Engineer: The target is the antirestriction protein ArdR from Marinobacter salsuginis, possibly just one domain of it, and the binder is a nanobody, numbered sequentially along its chain.

Target sequence: MTAPLNALSRKAFEFRSQRGLKGGVVLIYEGQAYGWKDGLRDAEHEKPGAIAVDENGMVFIAEGGSEYSGAKAWALHPQHMA

Starting nanobody: QVQLVESGGGLVQAGGSLRLSCAASERTFSKSAMGWFRQAPGKEREFVAAINWDASFADYADSVKGRFTISRDNNKNTISLQMNSLKPEDTAVYYCAAPERPLDGFLPEWFAHWGQGTQVTVSS

A model of the two together, with the target as the first chain:
Amino acid sequence: MTAPLNALSRKAFEFRSQRGLKGGVVLIYEGQAYGWKDGLRDAEHEKPGAIAVDENGMVFIAEGGSEYSGAKAWALHPQHMA
Amino acid sequence: QVQLVESGGGLVQAGGSLRLSCAASERTFSKSAMGWFRQAPGKEREFVAAINWDASFADYADSVKGRFTISRDNNKNTISLQMNSLKPEDTAVYYCAAPERPLDGFLPEWFAHWGQGTQVTVSS
């Protein structure tokens, strides 16, 4: 189940606002914001399907790998390519 | 298997401070988020604070923001909870916790490994 880009960006904005976070990316999994990183890095620390949203609203998805070993890479969310 | 042992609980007057510590038994501590939960009598266990594996991000329950600080010392394989400005409603058993598989973040429902708890009692 994939949330629209606007919903993901809104959720990331709310997560940042509540915590005073600047820069980096907000991490979202199954529609819930669960963390933050100072940059788009270490995809293998996330499950496939995890979402990263940067401060400009660009949305990335963790692709490949497995739930247990982590994802292989961050990729631009397909809805940006539509 | 992760074993978590809490310490530092006790009796303190309102307005006082305590520092809780949690020792993890496995060297993989540095790759796992860790957190503190608490359970008051007759209530469900609730999230207090958590910190990611490299200590670059920490998050807190609204009820403790500004008063509690979570930290970790990966050299000693420990996390700590500094509790200031304690209130009677902070009275609870405090549990150290870790998730089943670390993500570079945390949600309360992801925590699966628990210590036995340490009692904190704040008298008015």

What does the site look like?

Analyst: It spans target strands carrying Y29, Q32, Y34, W36 and K37, a helix bearing F15 and R19, a charged stretch from R41 to K47, and a loop with E67 and Y68. Every structure here is modelled, and every verdict on binding is a prediction drawn from those models, with nothing measured.

Engineer: Each round mutates the best nanobody so far, the parent sequence. How does R101N/D104E in CDR3 fare?

Analyst: It ranks lower. In the parent, R101 hydrogen-bonds to the backbone of target E67 and Y68, while D104 forms a salt bridge with target K37. Shortening one side chain and lengthening the other may upset both, but the variant has no reliable pose to confirm that.

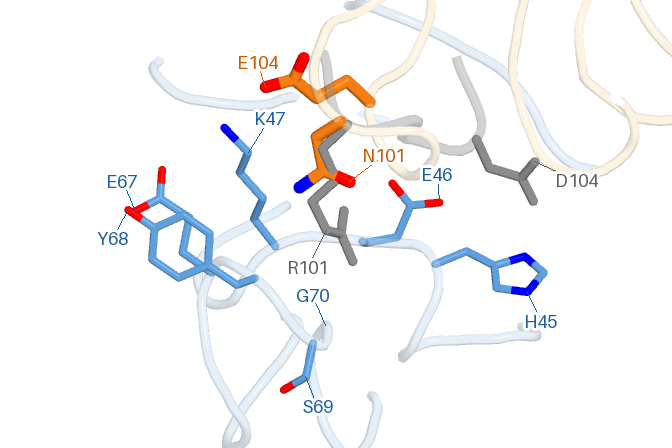
R101N/D104E overlaid on the parent's pose near target H45, E67 and Y68, with old side chains gray, new ones orange and target residues blue. The close-ups each come from a single predicted structure, whose polar contacts are dashed; the text goes by what most predictions agree on, which may be fewer bonds.

Engineer: What about F57Q/L103K, in CDR2 and CDR3?

Analyst: That is predicted to weaken binding greatly. F57 lies against target F15, R19, L21, G35 and W36, a largely nonpolar patch, and L103 against E46 and K47. Polar replacements probably suit that packing poorly, though the model cannot place this variant with confidence.

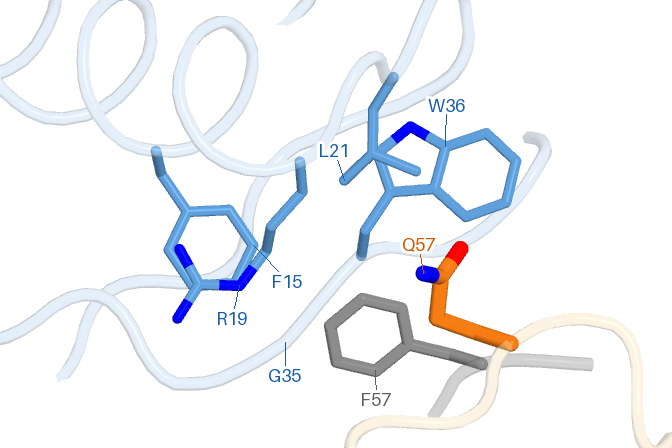
F57Q beside target F15, L21 and W36.

Engineer: And L103I/L107W, both in CDR3?

Analyst: The pair is expected to reduce affinity. L107 rests on target Q32 and Y34, where tryptophan may be too bulky, and isoleucine moves the branch point at 103. With no dependable pose, the cause stays open.

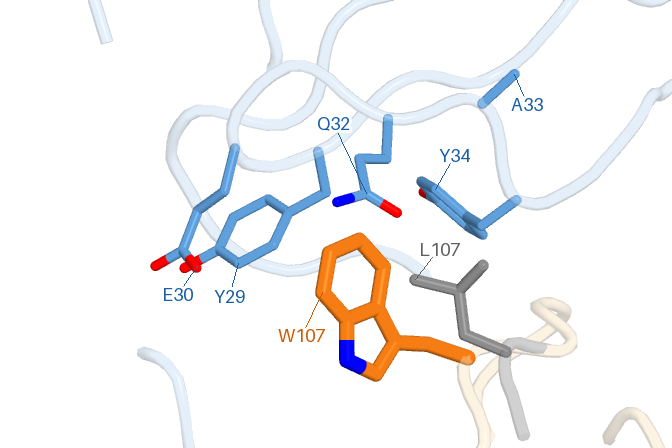
L107W near target Y29, Q32 and Y34.

Engineer: How does R101F/L103Y compare?

Analyst: It is predicted to boost binding greatly and becomes the parent sequence. F101 gives up arginine's hydrogen bonds but still packs against target Y68. Y103 keeps contact with target K47 and now touches E67, hydrogen-bonding to its backbone. Elsewhere, binder S56 gains a hydrogen bond to target R41, and F57 leaves R19. The rings plausibly offer broad packing surfaces, but neither mutation can be credited alone.

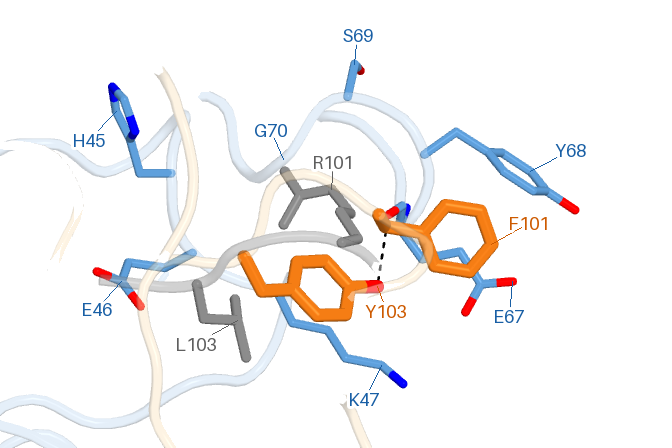
R101F/L103Y among target K47, E67 and Y68.

Engineer: What happens with D59W/W110Q, in CDR2 and CDR3?

Analyst: It ranks far lower. D59 loses its salt bridge to target R19, and the tryptophan only grazes W36. W110 covers target Y29, Y34 and K47, whereas glutamine holds no lasting contact. The pose also shifts, suggesting that one or both parent residues help seat the nanobody.

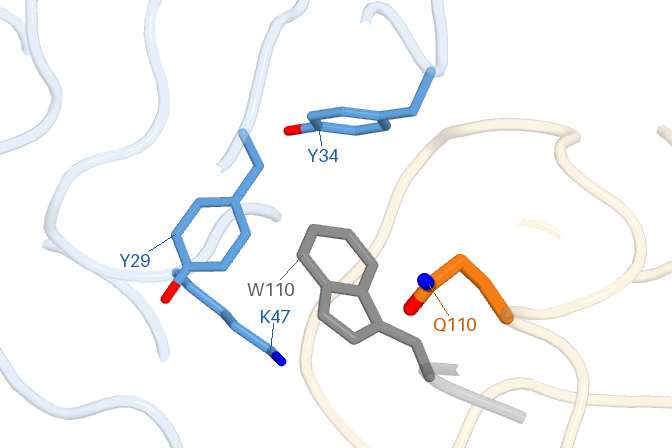
W110Q beside target Y29, Y34 and K47.

Engineer: Next is G105A/E109Y in CDR3.

Analyst: This is predicted to be very damaging. Both parent residues only brush the target; now A105 packs against Y34 and Y109 hydrogen-bonds to Q32. However, binder W110 loses its contact with target Y34, so the additions may come at the expense of existing packing.

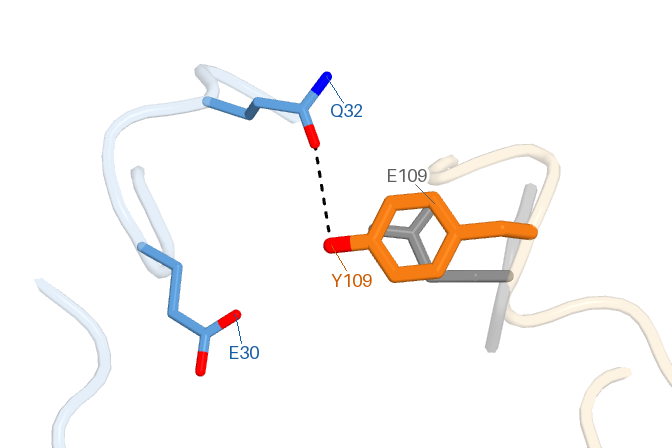
E109Y near target E30 and Q32.

Engineer: And F57W/E109I?

Analyst: It is expected to reduce affinity sharply. Tryptophan may overfill the space F57 occupies by target F15 and W36, and isoleucine cannot offer a side-chain hydrogen bond to Q32. The pose is too uncertain to check either idea.

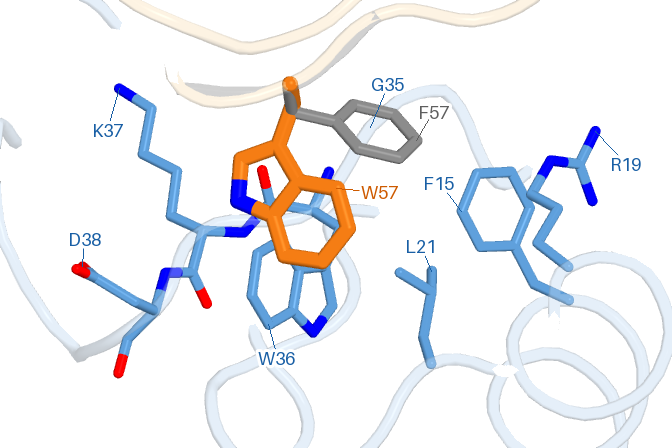
F57W overlaid on the parent's pose near target F15, L21 and W36.

Engineer: What does D59W/Y103R do?

Analyst: It is predicted to diminish binding greatly. It removes the acid paired with target R19 and replaces the ring against target K47 with a positive charge. Repulsion is plausible, but no trustworthy pose emerges.

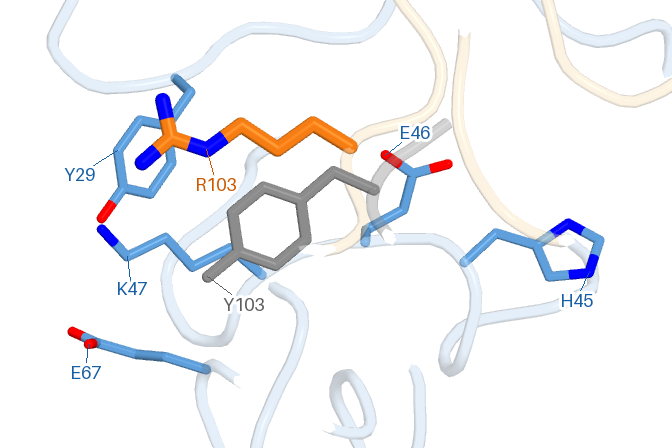
Y103R near target E46, K47 and E67.

Engineer: How about P102V/G105T within CDR3?

Analyst: That ranks much lower. P102 only skims target H45 and Y68; V102 packs against S69, and T105 presses on Y34. Meanwhile, binder D104 stops packing against target K37. Proline and glycine have unusual backbone preferences, so replacing them may distort the loop.

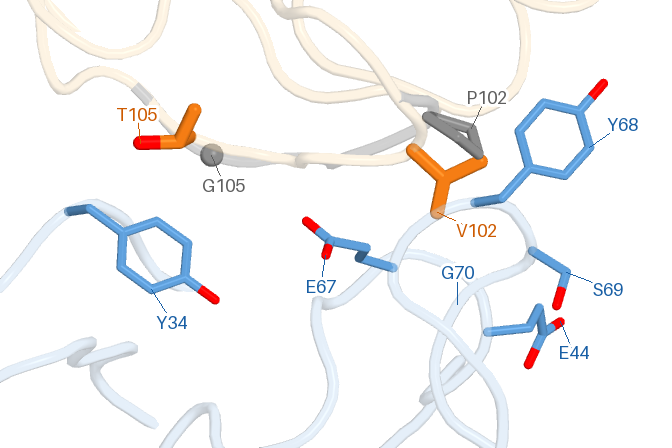
P102V/G105T near target Y34, Y68 and S69.

Engineer: And K31N/G105F, in CDR1 and CDR3?

Analyst: It is predicted to weaken binding. K31 packs against target H45 and makes a backbone hydrogen bond with it, while the shorter asparagine hardly reaches it. F105 finds target K47, but the hydrogen bonds from binder F106 to Y34 and S56 to R41 disappear. Again, a side chain at 105 may disturb its neighbours.

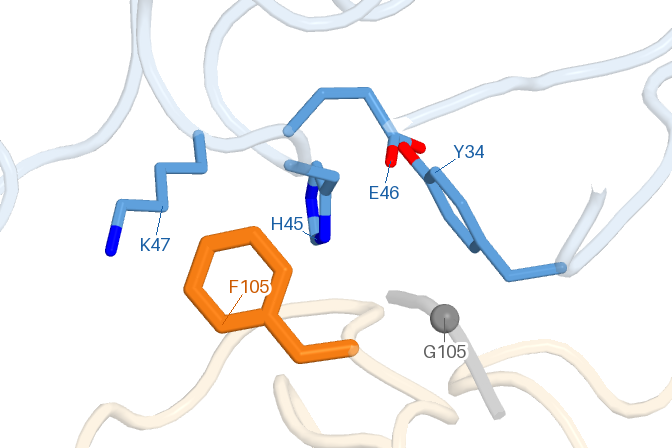
G105F near target Y34 and K47.

Engineer: Where does F106V/E109N in CDR3 land?

Analyst: It ranks lower. V106 keeps the backbone hydrogen bond to target Y34, while N109 loses glutamate's faint contact with Q32. Binder Y103 also loses its K47 packing and E67 hydrogen bond, and binder D54 nears the like-charged target D38. The cost may therefore be indirect, despite new contacts with target E44 and W36.

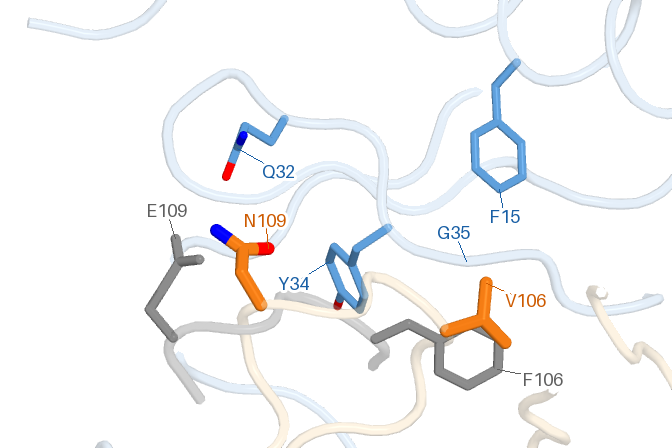
F106V/E109N near target F15, Q32 and Y34.

Engineer: What of F101L/L107V?

Analyst: It is predicted to be highly damaging. L101 touches target E67 as well as Y68, but V107 keeps only Y34, where leucine also reaches Y29 and Q32. Binder D104 loses its packing against target K37 too. Valine seems too short, and leucine may be a poor substitute for a ring.

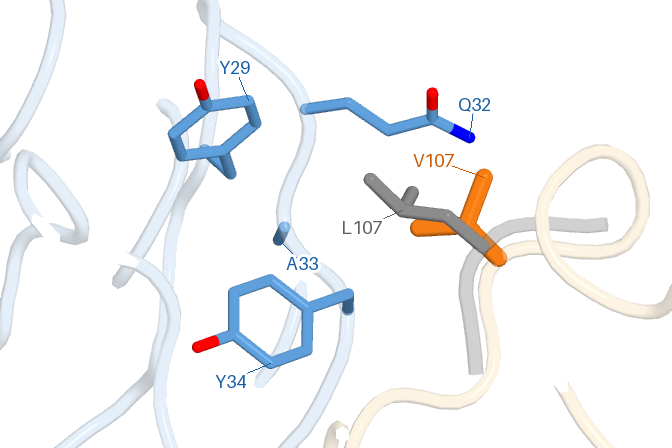
L107V beside target Y29, Q32 and Y34.

Engineer: Then D54Q/F101M, in CDR2 and CDR3?

Analyst: Affinity is expected to fall steeply. Q54 trades a salt bridge with target R41 for a hydrogen bond to D42, and the S56 hydrogen bond to R41 and D104 salt bridge to K37 also go. M101, like leucine, touches target E67 and Y68. The lost charge pairs could explain the result, as could the missing ring.

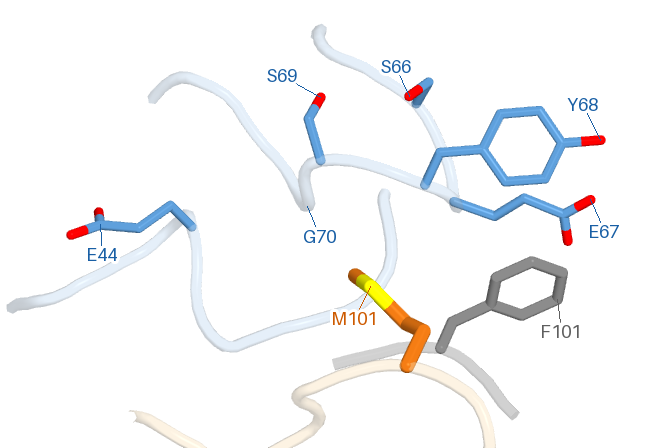
F101M near target E67 and Y68.

Engineer: How does F57V/F106L do?

Analyst: It ranks far lower. V57 still touches target L21 and W36 but no longer F15 or G35, probably leaving the patch underfilled. L106 preserves the backbone bond to target Y34, while binder D104 loses packing against K37 and H45.

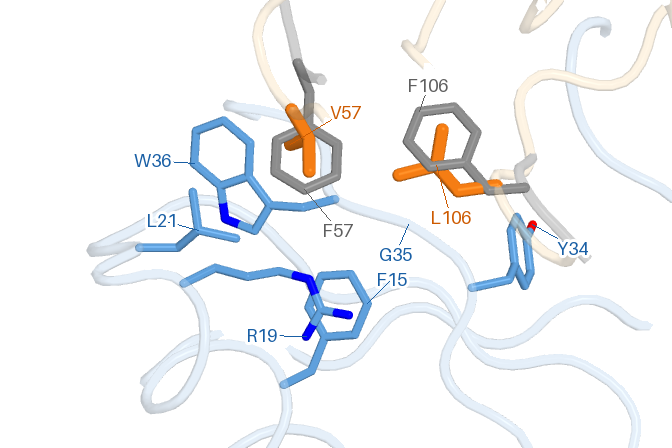
F57V/F106L near target F15, Y34 and W36.

Engineer: And K31R/W53Y, in CDR1 and CDR2?

Analyst: It is predicted to strengthen binding and is carried forward as the parent sequence. R31 retains lysine's packing and backbone hydrogen bond with target H45. Y53 keeps tryptophan's H45 contact and hydrogen bond to target D42, and adds packing against D42. The smaller ring may fit more snugly, though arginine could contribute too.

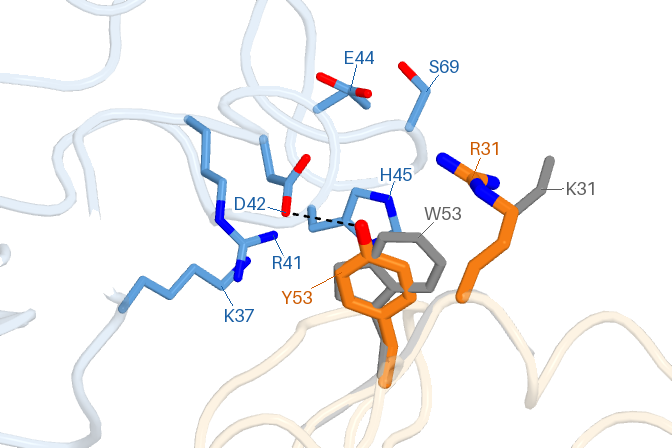
K31R/W53Y beside target D42, E44 and H45.

Engineer: What follows from D59N/D104E?

Analyst: Binding is predicted to diminish sharply. N59 loses the salt bridge to target R19. E104 pairs with target K37 and R41 but approaches the acidic D42, and binder Y53 loses its hold on D42, while R31 loses its hydrogen bond to H45. The longer acid may intrude on its neighbours.

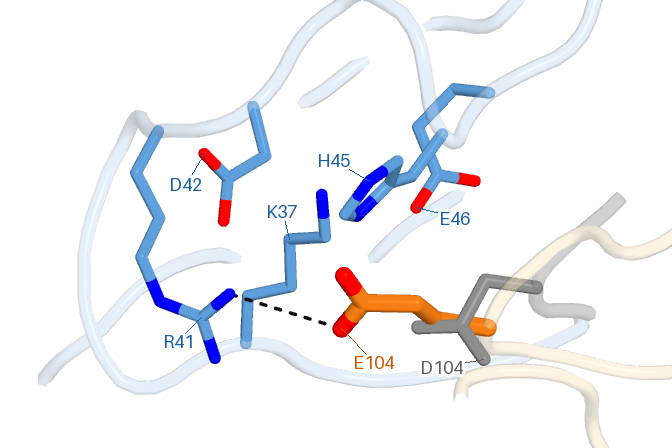
D104E among target K37, R41, D42 and H45.

Engineer: And Y53N/F106L?

Analyst: That ranks much lower. N53 hydrogen-bonds to target H45 but gives up tyrosine's packing and its bond to D42, and binder R31 shifts its hydrogen bonding from H45 to target E44 and S69. L106 again keeps its backbone bond. Asparagine probably fills too little of the ring's space.

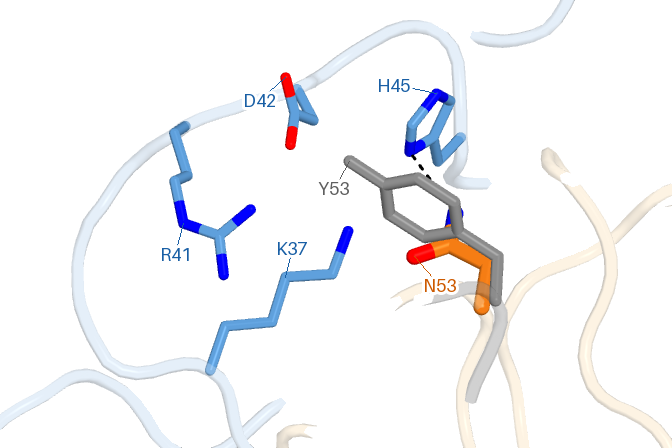
Y53N near target D42 and H45.

Engineer: What about F57M/D104E?

Analyst: It is expected to reduce affinity greatly. M57 keeps target F15 and G35 and adds R19, but lets go of L21 and W36. This time E104 has no salt bridge to target K37 and sits near the acids D42 and E46. Binder Y53 again loses D42, which supports the idea that glutamate is too long.

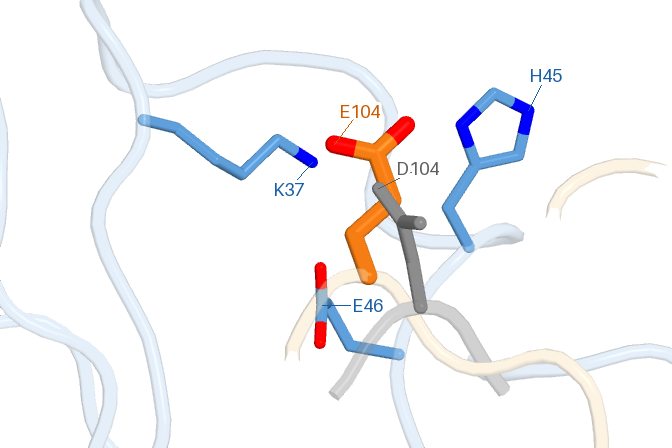
D104E near target K37, H45 and E46.

Engineer: How does F57Y/Y103H fare?

Analyst: It is predicted to be strongly damaging. Y57 packs against target R19, L21 and W36, losing F15 and G35. H103 touches target Y29 and hydrogen-bonds to K47, but loses E67, and binder Y53 detaches from D42. Both replacements remain aromatic, so exact size and polarity appear to matter.

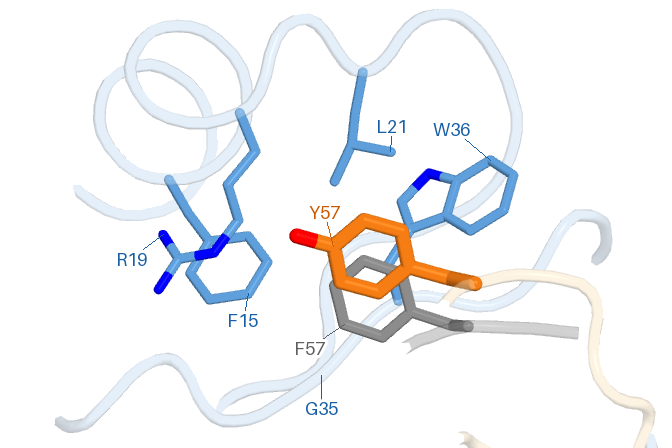
F57Y beside target F15, R19, L21 and W36.

Engineer: Which design is best overall?

Analyst: The one carrying K31R/W53Y/R101F/L103Y. It ranks far higher than the start, and its predicted interface is moderately confident.

Its sequence: QVQLVESGGGLVQAGGSLRLSCAASERTFSRSAMGWFRQAPGKEREFVAAINYDASFADYADSVKGRFTISRDNNKNTISLQMNSLKPEDTAVYYCAAPEFPYDGFLPEWFAHWGQGTQVTVSS

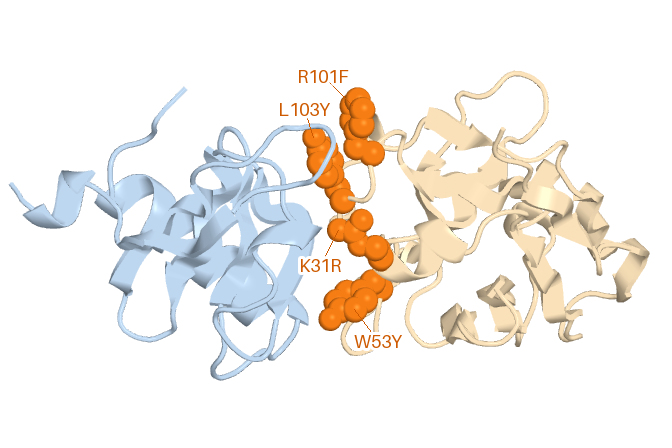
The whole final complex, with the target pale blue, the binder pale orange and side chains that differ from the start as orange spheres.

Engineer: So what does this target want from a binder?

Analyst: Mutations come in pairs, so single-position preferences are inferences. The predictions favor well-fitted rings: F57 on the patch around target F15 and W36, F101 against Y68, Y103 between K47 and E67, and Y53 at D42 and H45. They also favor L107 and W110 over target Y29 and Y34, and a long basic residue at 31 against H45. Aspartates at binder positions 54, 59 and 104 complement target R41, R19 and K37.

They argue against neutralizing the acids at 54 and 59, lengthening D104, resizing F57 or making it polar, and replacing P102 or G105, which probably shape CDR3. Variants with smaller side chains at 106 also rank lower, though the contacts don't clearly show why. Above all, the predictions favor new contacts that leave the existing network largely intact.